A phenylalanine on a loop, with an arginine beside it and a short strand just beyond, marks the site considered here on archaeal large ribosomal subunit protein uL13. Its partner is a 64-residue minibinder. All structures and binding effects described here are predicted by computer, and none is measured in a laboratory.

Target sequence: MSEVREEIFVDAEGIILGRLCTFVAKKALIGYKVNVVNIEKSIVTGSKKVVFGKYKRLREIGGPRFGISIHRTPRGIFKRALINMLPHKRARGREAMERVKAFRGVPESLKDKKLVTVVGASVDKVPNTKYVTVLDIVKFVGGK

Starting binder: GDDDEDLKDLEVILRFRDNEGRIQELVEPGNVFMRHMRQVRGMSEDEMADFFAEKARENRRRLQ

At the start, the binder's first strand pairs with the backbone of target Gly67, Ser69 and His71. Its second helix lies against target Leu58 and Ile61, and its third meets target Arg65 and the phenylalanine, Phe66. Each candidate adds mutations to the template, the best design so far. Mutated residues always belong to the binder, and target residues are labelled as such.

## Positions 33, 37 and 59

What happens on mutating Phe33 to Met, Met37 to Tyr and Asn59 to Gln?

The modelled interface improves greatly, and this candidate becomes the template. In the second helix, Met33 keeps target Leu58 and Ile68 but leaves Ile61. Where Met37 reaches only target Ile61, Tyr37 also covers Leu58 and Gly62, suggesting that a broad ring suits this nonpolar patch. Position 59, in the third helix, makes no lasting contact before or after. The binder also shifts, so no single mutation can take the credit.

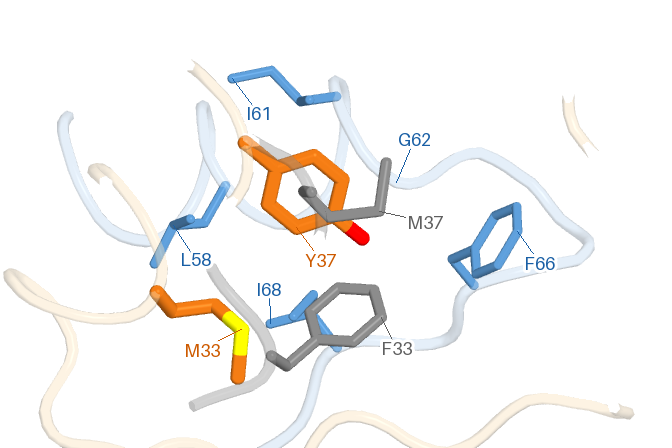
Met37 to Tyr and Phe33 to Met beside target Leu58, Ile61 and Ile68, with old side chains gray, new ones orange and target residues blue. These views use one predicted model apiece and draw its polar contacts as dashes; the description keeps to bonds found in a majority of the models.

## Positions 3, 17 and 45

How do Asp3 to Asn, Arg17 to Asp and Glu45 to Ala fare?

They are computed to be strongly unfavorable, leaving no reliable placement for the binder. In the template, Asp3 forms a salt bridge with target Lys54, the Arg17 backbone hydrogen-bonds to target Arg65, and Glu45 rests against target Arg65 and Phe66. Alanine may be too short to cover that loop.

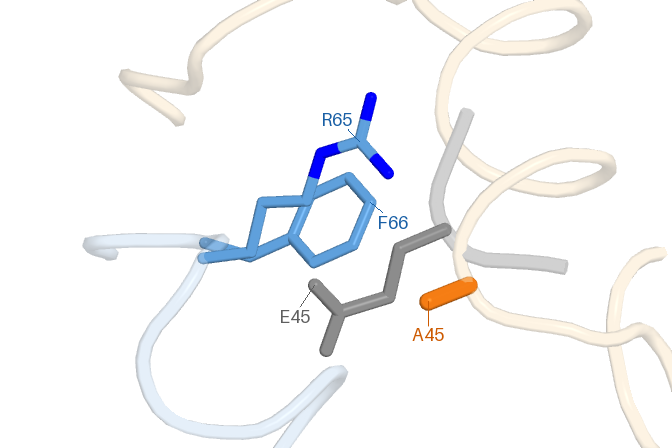
Glu45 to Ala beside target Arg65 and Phe66.

## Positions 3 and 13

What follows from Asp3 to Glu with Ile13 to Ser?

The modelled interface deteriorates. In the first helix, Glu3 only grazes target Lys54 and Arg57, without the former salt bridge. On the strand, Ser13 keeps the backbone bond to target Ser69 but loses isoleucine's contact with target His71, and the binder moves. Serine's weaker preference for strands may contribute.

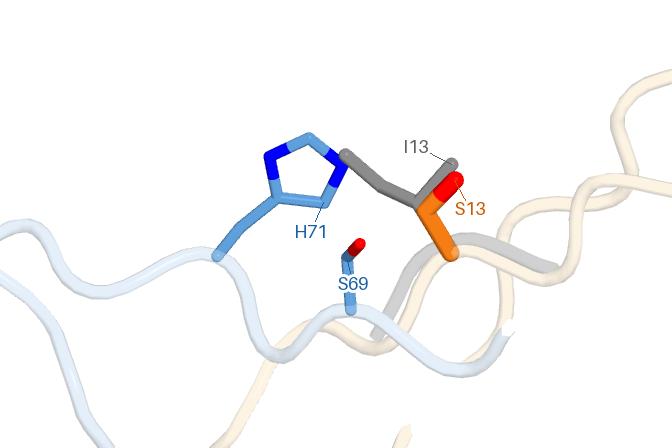
Ile13 to Ser near target Ser69 and His71, with the old binder overlaid on the new pose.

## Positions 16, 45 and 63

Does the site suit Phe16 to Leu, Glu45 to Ala and Leu63 to Tyr?

This set is computed to be highly unfavorable, and the binder's position becomes uncertain. In the template, Phe16 and Glu45 both touch target Phe66, while Leu63 meets target His88. Shrinking two neighbours of the same ring plausibly leaves it poorly enclosed.

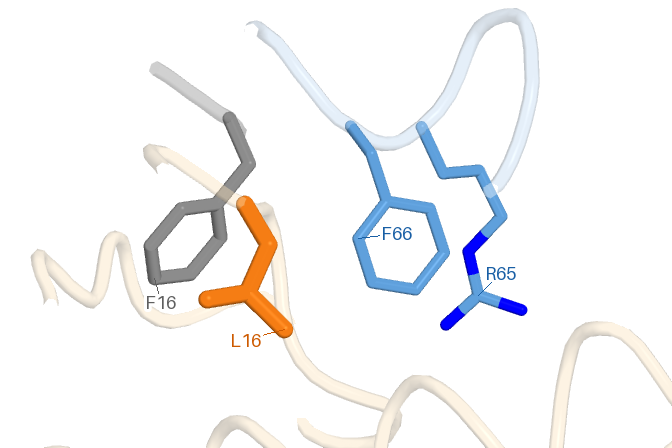
Phe16 to Leu beside target Arg65 and Phe66.

## Positions 34 and 37

What do Met34 to Asp and Tyr37 to Leu do in the second helix?

The modelled interface deteriorates sharply. Asp34 trades methionine's contact with target Leu58 for a salt bridge to target Arg57. Leu37 holds target Leu58 and Ile61 but no longer reaches Gly62, and the binder shifts. The new charge pair apparently cannot repay the lost nonpolar coverage.

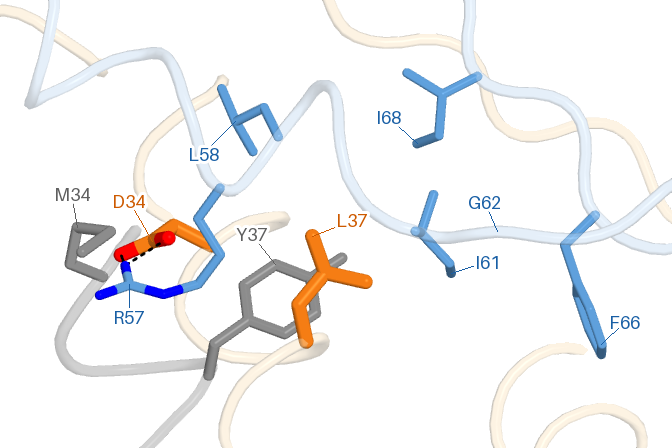
Tyr37 to Leu and Met34 to Asp near target Arg57, Leu58, Ile61 and Gly62.

## Positions 14 and 16

How does the first strand respond to Leu14 to Ile and Phe16 to Leu?

The pair is computed to be very unfavorable, with no dependable bound arrangement. The template's Leu14 lies against target Phe66 and Ile68, and its Phe16 against target Phe66. Both replacements remain hydrophobic, so shape probably matters here as well.

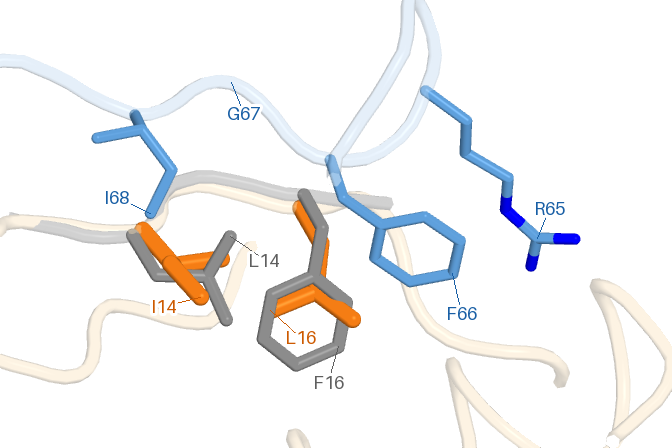
Leu14 to Ile and Phe16 to Leu near target Phe66 and Ile68, overlaid on the template's pose.

## Positions 45 and 62

What comes of Glu45 to Asp and Arg62 to Val in the third helix?

The modelled interface deteriorates substantially. Asp45 keeps the charge and the contact with target Phe66, but the shorter side chain loses target Arg65. Reach may therefore matter. Position 62 has no persistent target contact in either form, although valine could weaken the helix.

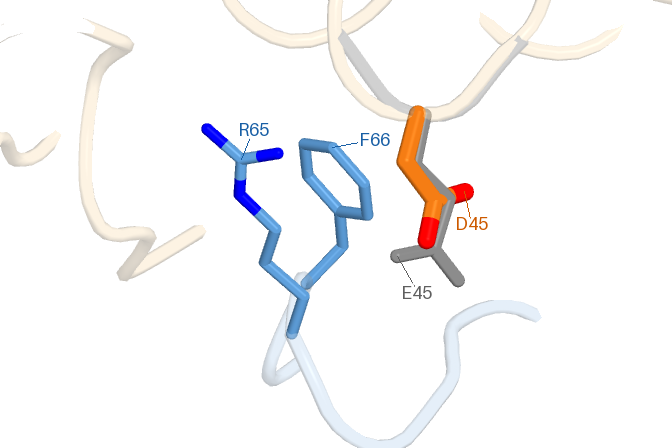
Glu45 to Asp near target Arg65 and Phe66, with the old binder overlaid on the new pose.

## Positions 15 and 19

What is the effect of Arg15 to Gln with Asn19 to Asp?

It is computed to be strongly unfavorable, and the binder cannot be placed with confidence. In the template, Arg15 pairs with target Gly67 through the backbone, and Asn19 hydrogen-bonds to target Arg65. Both replacements could in principle keep those bonds, so the contacts do not explain the result.

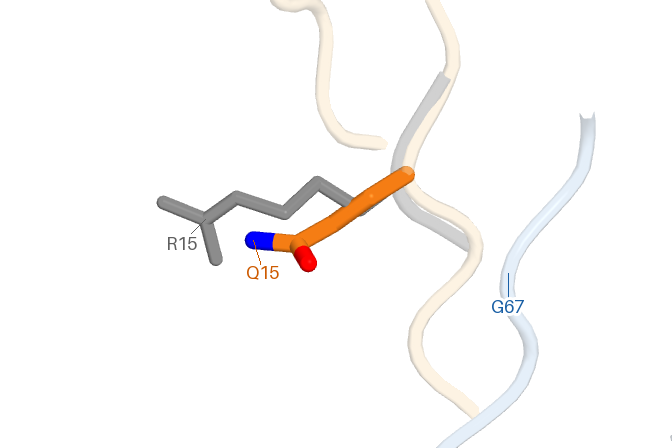
Arg15 to Gln beside target Gly67, overlaid on the template's pose.

## Positions 10 and 52

How does a candidate with Leu10 to Met and Phe52 to Leu compare?

Its modelled interface deteriorates markedly. Met10, in the loop before the first strand, adds target Arg72 and Val141 to the existing contact with Ile70. Leu52, in the third helix, still touches target Phe66. The binder's altered position or the loss of an aromatic partner for that ring may outweigh the additions.

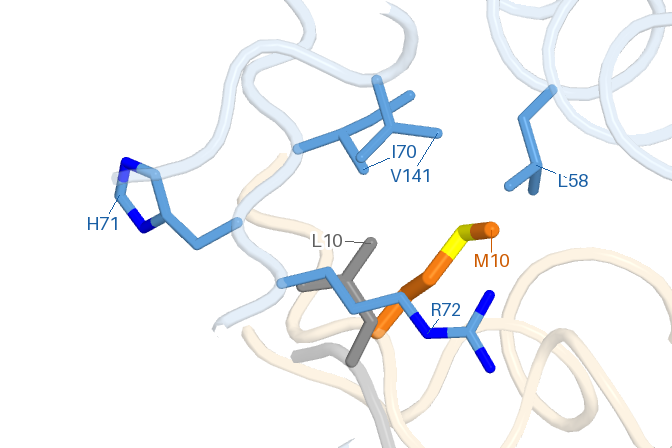
Leu10 to Met near target Ile70, Arg72 and Val141, with the old binder overlaid on the new pose.

## Positions 15 and 17

Where do Arg15 to Met and Arg17 to His lead?

The modelled interface deteriorates severely, and no trustworthy pose emerges. The template's arginines bond to target Gly67 and Arg65 through their backbones, so these contacts offer no direct explanation. Their side chains might instead support the binder's own strand.

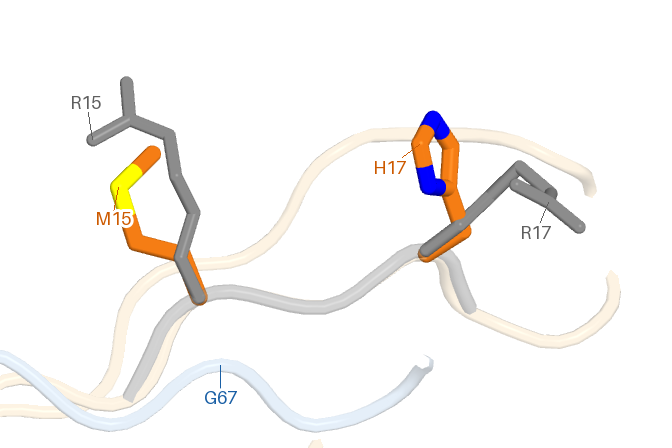
Arg15 to Met and Arg17 to His near target Gly67, overlaid on the template's pose.

## Positions 9, 14 and 49

What happens with Asp9 to Leu, Leu14 to Asn and Ala49 to Tyr?

Together they are computed to be highly unfavorable, leaving the complex unresolved. In the template, Asp9 merely brushes target Leu17, whereas Leu14 and Ala49 both sit against target Phe66. A polar asparagine may suit that ring poorly, and tyrosine may crowd it.

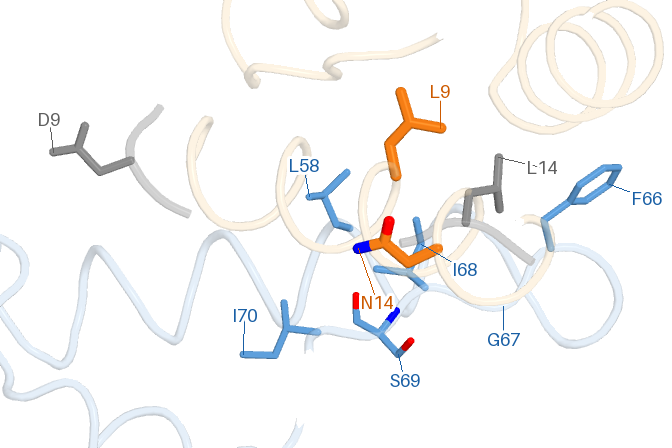
Leu14 to Asn and Asp9 to Leu with target Phe66, Ile68 and Ile70, overlaid on the template's pose.

## Positions 27, 45 and 49

How do Val27 to Asp, Glu45 to Leu and Ala49 to Asp affect the complex?

The modelled interface deteriorates greatly, with no convincing placement. The template's Val27, on the second strand, touches target Arg80, while Glu45 and Ala49 both meet target Phe66. Burying a charge at position 49 could be costly, though its effect is not isolated.

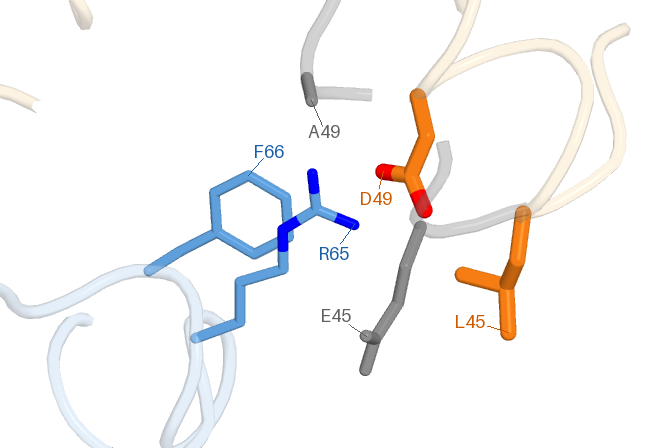
Glu45 to Leu and Ala49 to Asp near target Arg65 and Phe66, overlaid on the template's pose.

## Positions 14, 52 and 64

What results from Leu14 to Phe, Phe52 to Tyr and Gln64 to Ser?

The combination is computed to be very unfavorable. Phe14 keeps target Phe66 and Ile68 and adds Ile61, Tyr52 stays on target Phe66, and Ser64 gives up a faint contact with target Lys89. Elsewhere, salt bridges to target Lys54 disappear. The larger side chains might strain the binder's packing, but the local contacts show no clear cause.

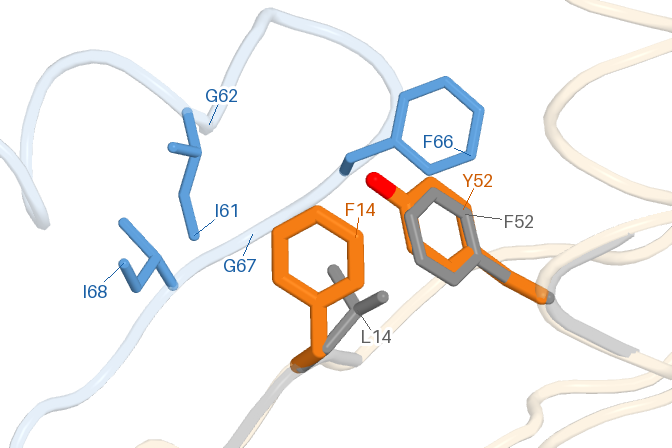
Leu14 to Phe and Phe52 to Tyr near target Ile61, Phe66 and Ile68, with the old binder overlaid on the new pose.

## Positions 11 and 30

How do Glu11 to Lys and Gly30 to Met fare?

The modelled interface improves, and both mutations enter the template. Gly30, in the second helix, hardly reaches target Leu58, whereas Met30 lies against target Lys54 and Tyr55. On the first strand, Lys11 touches target Arg80 and Asn84 without glutamate's hydrogen bond to the latter, and binder Asp6 loses its salt bridge to target Lys54. Filling space beside the target helix may outweigh these polar losses, though neither mutation is tested alone.

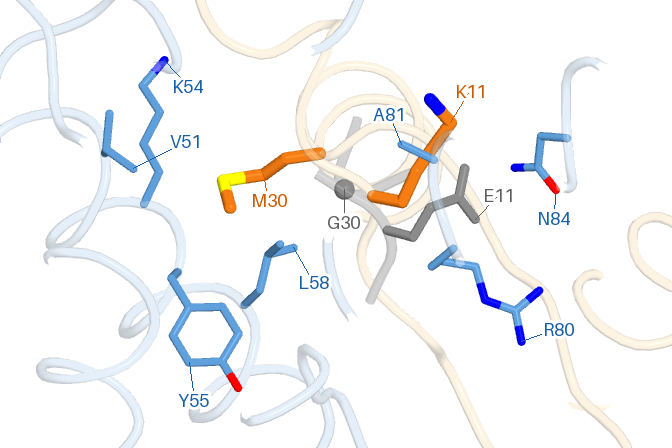
Glu11 to Lys and Gly30 to Met near target Lys54, Tyr55, Arg80 and Asn84.

## Positions 3 and 7

What do Asp3 to Trp and Leu7 to Gln do in the first helix?

They are computed to be favorable, and this candidate becomes the template. Trp3 gives up the salt bridge to target Lys54 and finds no stable partner. Gln7 leaves target Val51 and Lys54 and only skims target Ile16, Gly18 and Met85. The benefit seems indirect: binder Lys8 now settles against target Ile16 and Thr45, making a backbone hydrogen bond with the latter.

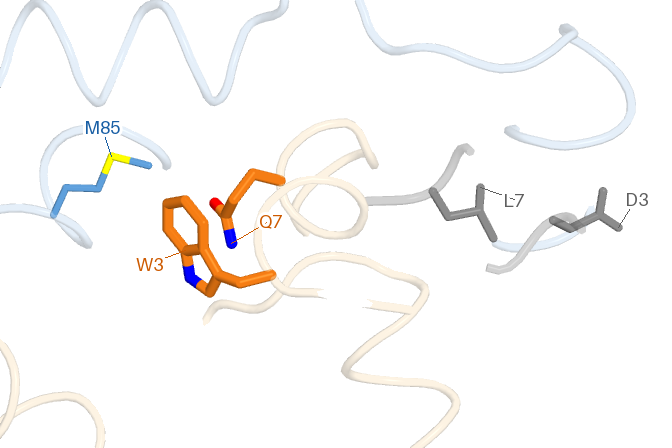
Leu7 to Gln and Asp3 to Trp with target Met85, with the old binder overlaid on the new pose.

## Positions 10, 15 and 63

What follows from Leu10 to Tyr, Arg15 to Lys and Leu63 to His?

The modelled interface deteriorates steeply. Tyr10 keeps leucine's contacts with target Val44, Ile70 and Ile137 and adds Val51, while Lys15 preserves the backbone bond to target Gly67. His63 exchanges target Asn84, Met85 and Leu86 for His88. Binder Lys8 also loses target Ile16 and Thr45, perhaps displaced by the bulkier residue nearby.

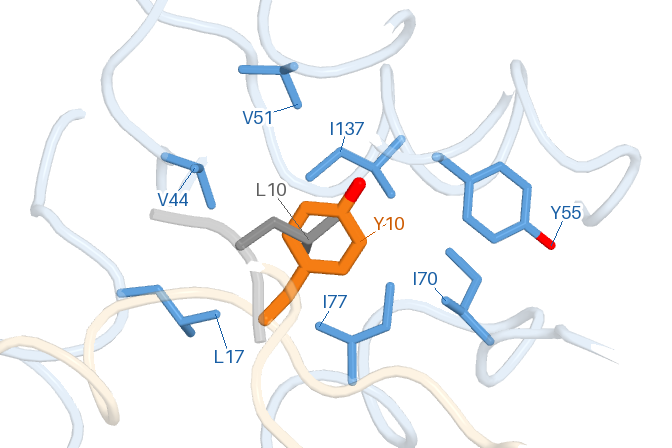
Leu10 to Tyr among target Val44, Val51, Ile70 and Ile137.

## Positions 14, 27 and 45

Does the site suit Leu14 to Phe, Val27 to Ile and Glu45 to His?

These mutations are computed to be unfavorable. Phe14 meets target Phe66 and Ile68 as leucine does, but Ile27 loosens the contact with target Arg80 and Asn84. His45 keeps target Phe66 and loses Arg65. New backbone bonds to that arginine apparently do not offset these losses and the separation of binder Lys8 from target Thr45.

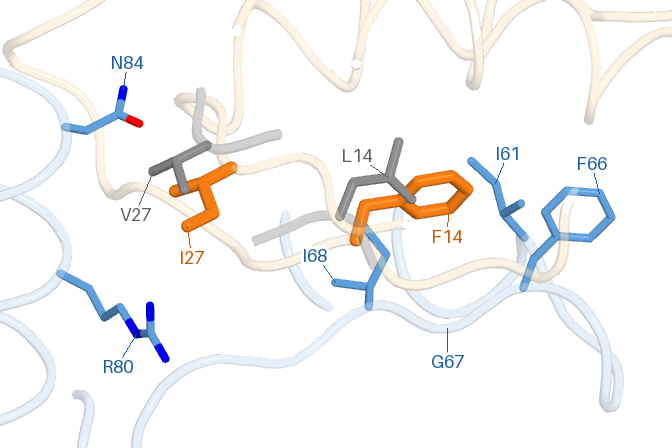
Leu14 to Phe and Val27 to Ile near target Phe66, Ile68, Arg80 and Asn84.

## What the predictions favor

The best design overall carries Asp3 to Trp, Leu7 to Gln, Glu11 to Lys, Gly30 to Met, Phe33 to Met, Met37 to Tyr and Asn59 to Gln. Its modelled interface improves greatly on the start and is predicted with confidence.

Final binder: GDWDEDQKDLKVILRFRDNEGRIQELVEPMNVMMRHYRQVRGMSEDEMADFFAEKAREQRRRLQ

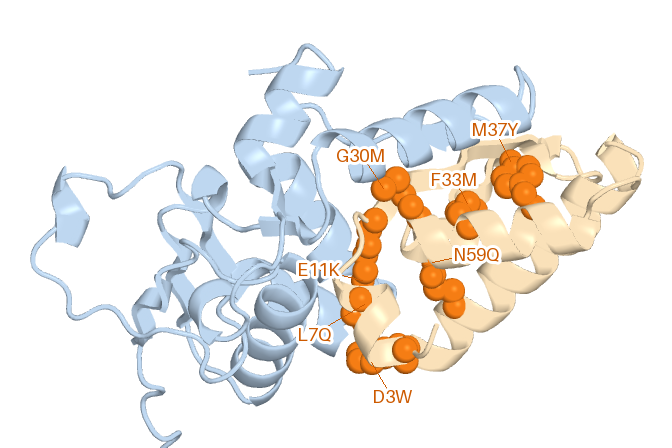
The final complex, with the target pale blue, the binder pale orange and side chains that differ from the start as orange spheres.

The predictions favor a binder strand whose positions 13 and 15 pair with the backbone of target Ser69 and Gly67, next to a close-fitting pocket for target Phe66. Binder Leu14, Phe16, Met48, the small Ala49 and Phe52 line that pocket, while Asn19, Glu45 and Asp46 engage target Arg65.

Along the target helix around Leu58, they favor broad, largely nonpolar coverage from binder Met30, Met33, Met34 and Tyr37. At the edges, binder Leu10, Val27 and Leu63 supply moderately sized hydrophobic side chains, and the Lys8 backbone pairs with target Thr45.

They disfavor reshaping the pocket or making it polar, replacing binder Glu45 or the strand's Arg15 and Arg17, and trading coverage of target Leu58 for a salt bridge. Because every candidate combines mutations, these preferences are firmer for whole patches than for single residues.